Researcher: The target is a FeoA-like domain-containing ferrous iron transporter protein from an unclassified Bathyarchaeota archaeon.

Target sequence: MTNLSDESEEILERLWIIGKEKEEICTLKKLDLTENDDGLKELQNLKLINLKVGKLELTTTGLKEATNVIRRHRLAERLLTDIIDASKDFLEEAACKFEHGLRRGVDDNICVLLGHPRLCPHGKPIPRGKCCLDEIHQTPGIISKLSGMIAGQEGDVAHLQTKDSKKLQRMISMGILPGTRIKMIQTFPTYVFQLELSQVAVDKEIADEIYLRLINSRASKIEKKKGIWMPGRHRFRRGLR

Starting minibinder, 68 residues: MSDVDFESEYGKTKIYYIRSNPEIRRFLRRQKRIAREEIERRERDPDPDEEKLERWRRNLRRLLFILQ

How does it sit?

Modeller: Binder helices 2 and 3 cover a hydrophobic patch including the target's L79, I83, I84, F90, F98 and I110, with salt bridges around the rim. Helix 1 reaches the target's L113 and L168. All structures and binding changes here are computed, not measured. Each mutant is compared with the reference, the best design so far.

Researcher: In helix 2, I24 rests on the target's I110, and E38 lies near its like-charged E93. Would I24R with E38R mature affinity?

Modeller: No, predicted affinity erodes sharply, and no reliable pose emerges. Putting charge against a hydrophobic residue may be the problem, but the replacements aren't separated.

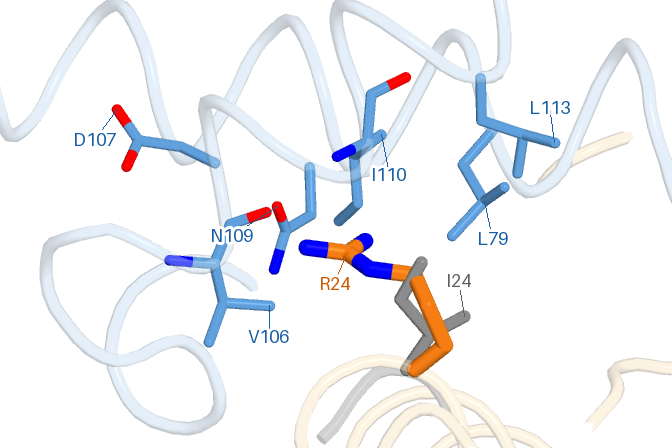
I24R near target V106, I110 and L113, with the old side chain gray, the new one orange and target residues blue. Dashes in these pictures mark polar contacts in a single prediction; the description keeps to bonds found in a majority of the models.

Researcher: F27, in helix 2, nestles among the target's A76, L79, L80, G101 and L102. What is the impact of F27M?

Modeller: Predicted binding strength decreases, leaving the placement uncertain. Methionine is hydrophobic too, so the site probably favors the broad, rigid ring.

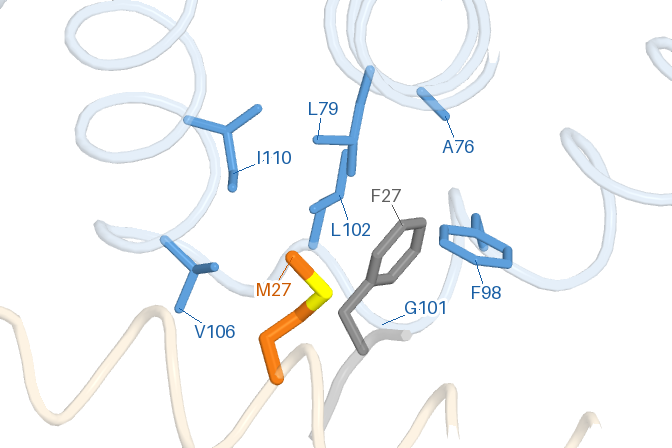
F27M among target L79, G101 and L102.

Researcher: L28 in helix 2 grazes the target's L79 and L80; R55 in helix 3 touches its S87 and pairs with D89. Would I regret ordering L28V with R55L?

Modeller: Probably; modelled binding gets worse, with no dependable pose. Leucine cannot keep the salt bridge and valine suits helices less well, so either could contribute.

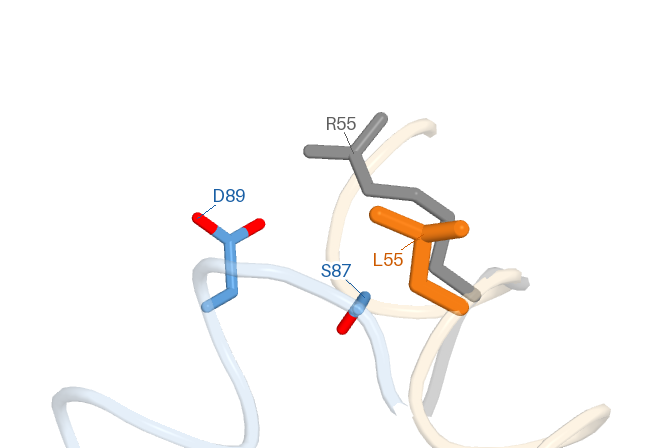
R55L beside target S87 and D89.

Researcher: K14 in helix 1 lies on the target's I83 and L113, hydrogen-bonding to the latter's backbone. E23 in helix 2 touches its V106 and pairs with R103. Is K14N with E23N affinity-maturing?

Modeller: No, computed affinity falls steeply, and the pose is unresolved. Short, neutral asparagines plausibly lack both lysine's reach and glutamate's charge.

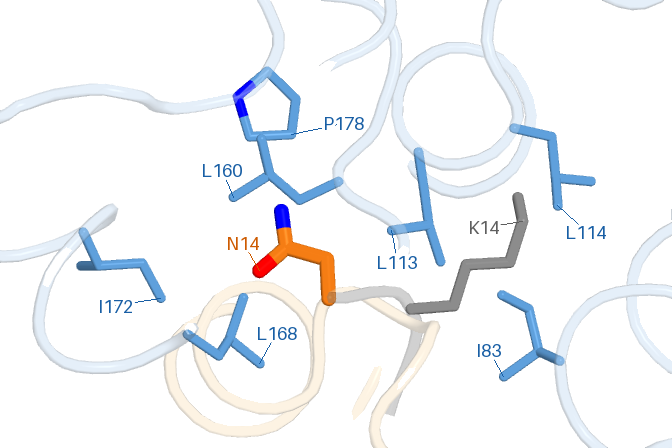
K14N near target I83 and L113.

Researcher: S2, in the opening loop, hydrogen-bonds to the target's D82, while R26 in helix 2 sits near its positive R103. What do S2Y and R26N do together?

Modeller: Binding is expected to weaken, with no trustworthy placement. Removing a possible repulsion isn't enough here, and neither replacement can be singled out.

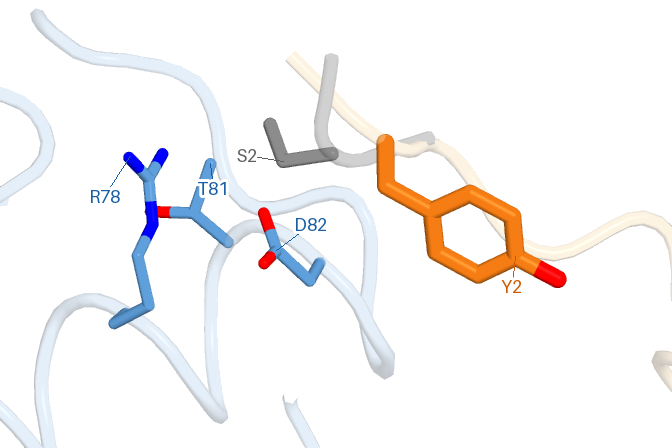
S2Y near target R78, T81 and D82.

Researcher: Would I regret R26K alone, at that spot near the target's R103?

Modeller: Probably; predicted binding worsens. Lysine makes no lasting contact. The binder's I24 gains the target's L113 while F27 loses L80, but these shifts don't clearly explain the decline.

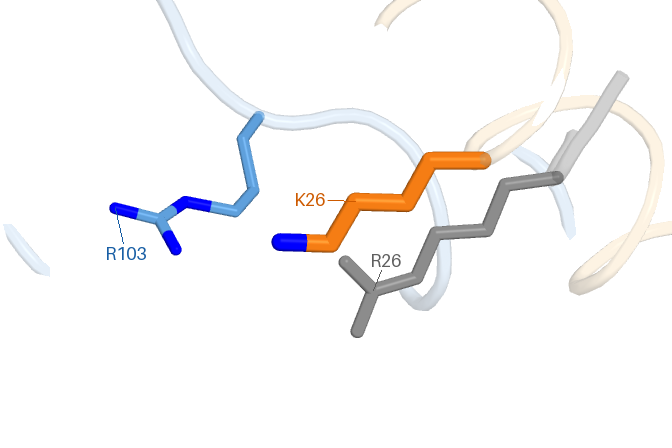
R26K beside target R103.

Researcher: E23 pairs with the target's R103, and Q31, also in helix 2, lies against its L80 and F98. Would E23L with Q31F mature affinity?

Modeller: No, modelled affinity erodes, and the pose is uncertain. Leucine forfeits the salt bridge, and the ring may crowd its neighbors.

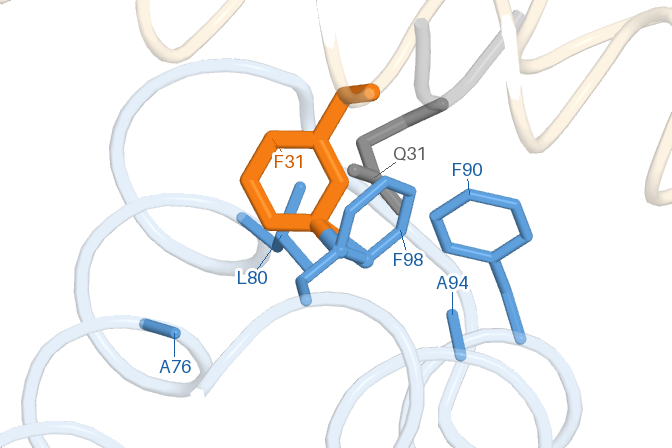
Q31F near target L80 and F98.

Researcher: Y16 in helix 1 touches the target's L168 and I172 and hydrogen-bonds to Q169. N59 in helix 3 touches its A86 and F90 and hydrogen-bonds to S87. How does Y16H with N59I affect binding?

Modeller: Predicted binding strength increases, making this the reference. The pose shifts: H16 has no persistent contact, and helix 1 loses several others. I59 meets the target's I84, A86 and F90, while F27 gains its V106 and I110. Isoleucine plausibly suits that greasy patch better than asparagine, though neither replacement is isolated.

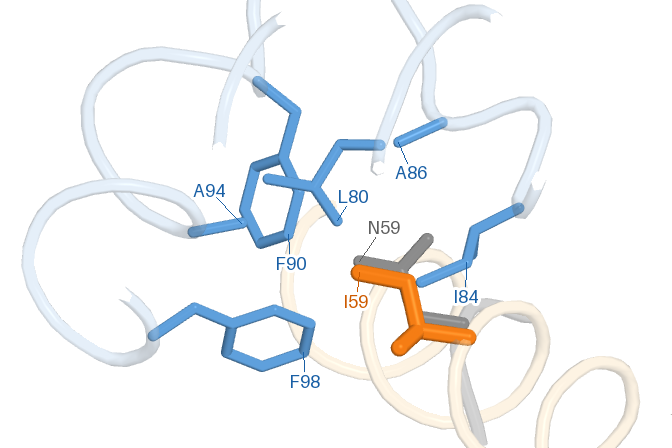
N59I among target I84, A86 and F90.

Researcher: In this reference, helix 2's I34 leans on the target's K97. Would I regret I34K?

Modeller: Not really; computed binding is essentially unchanged, so the reference stays. K34 only brushes the target's K97, suggesting the original contact matters little.

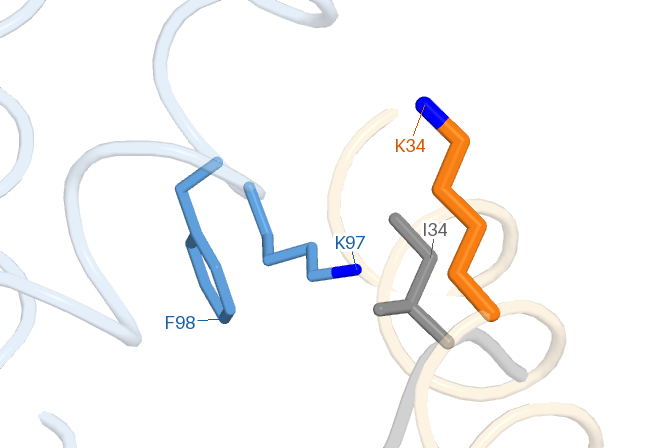
I34K near target K97 and F98.

Researcher: F6, in the opening loop, rests on the target's I83. Is F6Y affinity-maturing?

Modeller: Yes, it is predicted to mature affinity and joins Y16H and N59I in the reference. Y6 hydrogen-bonds to the backbone of the target's I83, so the added hydroxyl probably anchors the loop. The binder's V4 also gains the target's D82, and R62 trades a backbone hydrogen bond for a salt bridge with its D85.

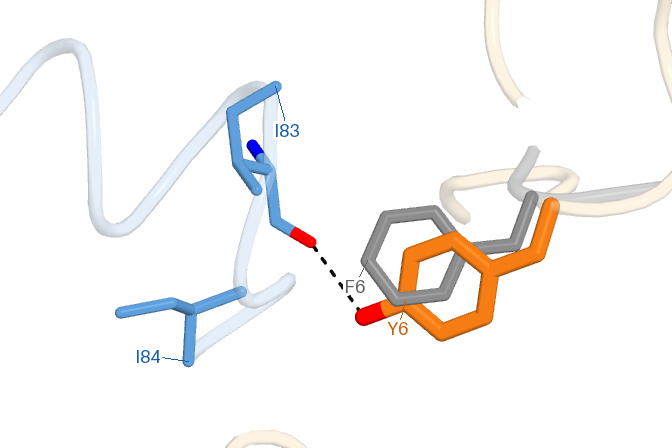
F6Y beside target I83 and I84.

Researcher: L63 in helix 3 touches the target's I84. What is the impact of L63F?

Modeller: Modelled binding strength decreases. F63 keeps that contact and reaches the target's F98, but the binder's K14 stops resting on L113. The extra bulk may disturb the neighboring fit.

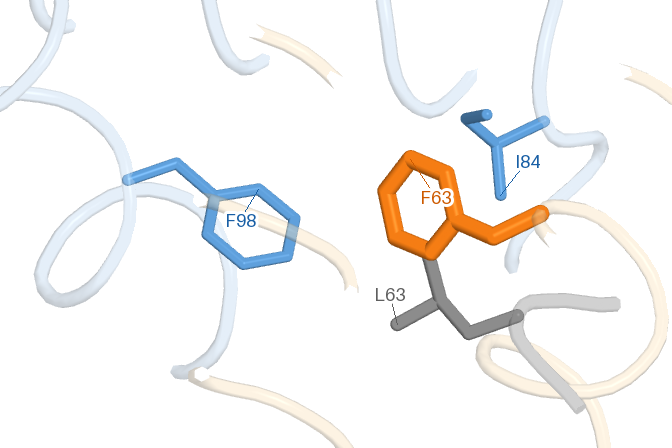
L63F near target I84 and F98.

Researcher: Y10 in helix 1 has no regular partner on the target. Would I regret Y10E?

Modeller: Not really; predicted binding is about the same, and the reference stands. Glutamate finds no partner either, which may explain the tolerance, although K14 loses its hydrogen bond to the target's L113.

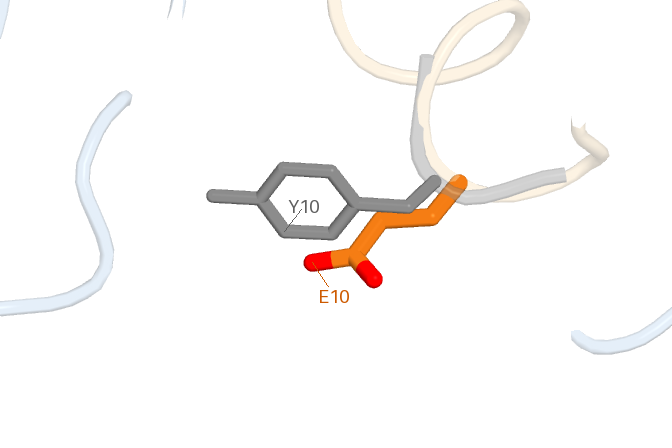
Y10E, with no target residue close enough to draw.

Researcher: Would Y10D, at that same unengaged position, mature affinity?

Modeller: No, computed affinity erodes. D10 skims the target's S165, the pose moves, and the binder's V4 leaves the target's D82 and D85. Since glutamate is tolerated, aspartate's weaker helix preference is a likelier cause than charge alone.

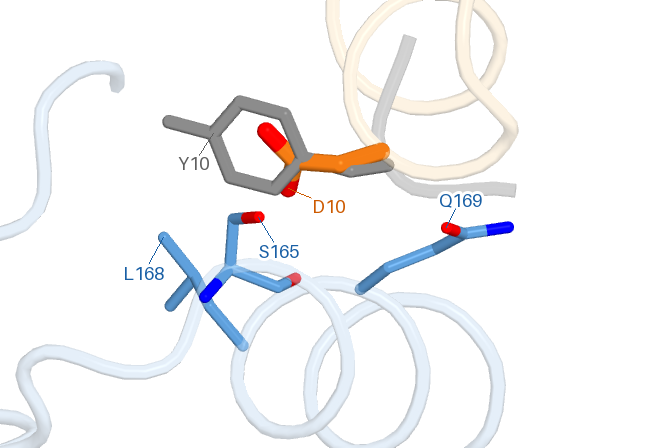
Y10D near target S165, L168 and Q169.

Researcher: Loop residue V4 touches the target's D82 and D85; R62 in helix 3 lies on its I84 and pairs with D85. What does V4A with R62Q do?

Modeller: Binding is predicted to weaken. In a shifted pose, A4 disengages, while Q62 keeps the target's I84 and hydrogen-bonds to its Q169 and I83 backbone. Those bonds apparently don't repay losing the salt bridge and the backbone bonds made by Y6 and K14. Either replacement could be responsible.

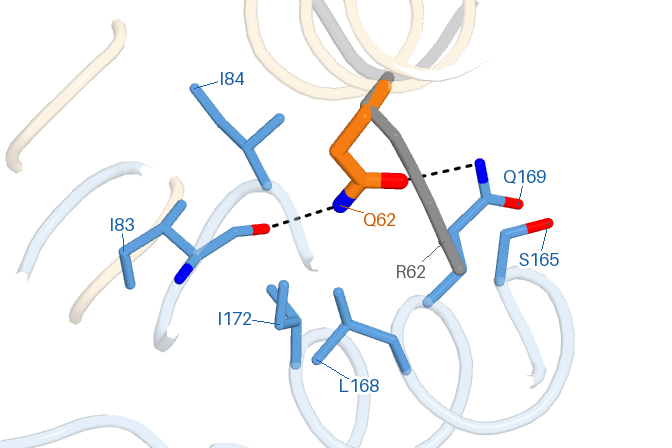
R62Q near target I83, I84 and Q169.

Researcher: K12 in helix 1 has no stable contact, while W56 in helix 3 spans the target's F90, A94, K97 and F98. Would I regret K12Q with W56F?

Modeller: Probably; modelled binding gets worse. Q12 stays unengaged, and F56 exchanges the target's K97 for C96. The binder shifts, with helix 2 gaining the target's E99 and F27 losing V106. The smaller ring may seat differently, though K12Q could contribute.

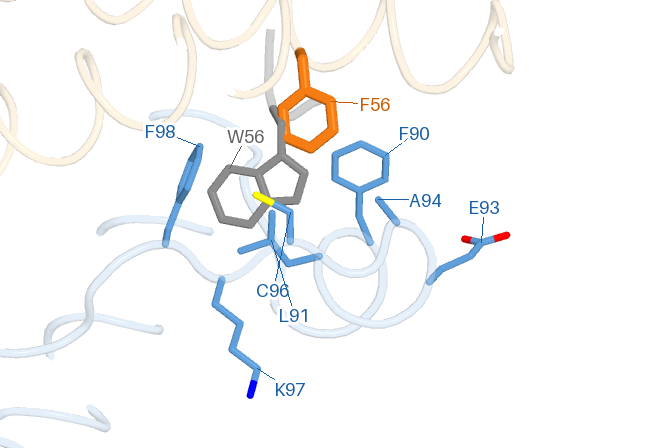
W56F near target F90, A94, C96 and F98.

Researcher: F27 now sits among the target's L79, G101, L102, V106 and I110. Is F27Q affinity-maturing?

Modeller: No, predicted affinity drops sharply. Q27 hydrogen-bonds to the backbone of the target's G101 and keeps L102, V106 and I110, but loses L79. A polar amide probably fills this hydrophobic site poorly; as with methionine, the ring seems to be missed.

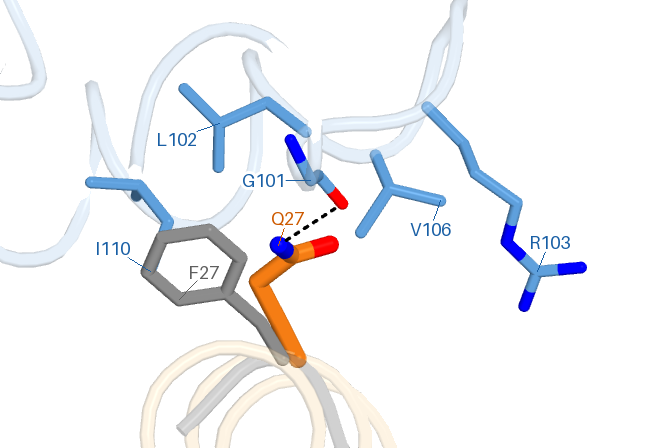
F27Q among target G101, L102, V106 and I110.

Researcher: Which design comes out best?

Modeller: The one carrying F6Y, Y16H and N59I, predicted to bind far better than the start, with a confidently modelled interface.

Its sequence: MSDVDYESEYGKTKIHYIRSNPEIRRFLRRQKRIAREEIERRERDPDPDEEKLERWRRILRRLLFILQ

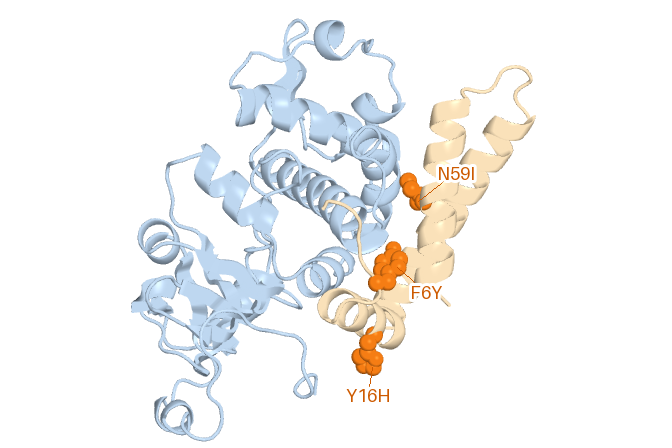
The final complex, with the target pale blue, the binder pale orange and side chains that differ from the start as orange spheres.

Researcher: What does this target want from a binder?

Modeller: The predictions favor a hydrophobic center with well-placed polar partners around it. Replacements made alone support phenylalanine at binder position 27 against the target's L79, L102 and I110, leucine at 63 against its I84, and tyrosine at 6 bonding to its I83 backbone. Arginine also beats lysine at 26, for unclear reasons.

Paired replacements suggest, less firmly, keeping the binder's I59 and W56 by the target's F90, I24 by its I110, K14 by its L113, and R55 and R62 opposite its acidic D89 and D85. Binder positions 34 and 10 tolerate lysine and glutamate respectively. The predictions argue against losing the ring at 27, adding bulk at 63 or placing aspartate at 10.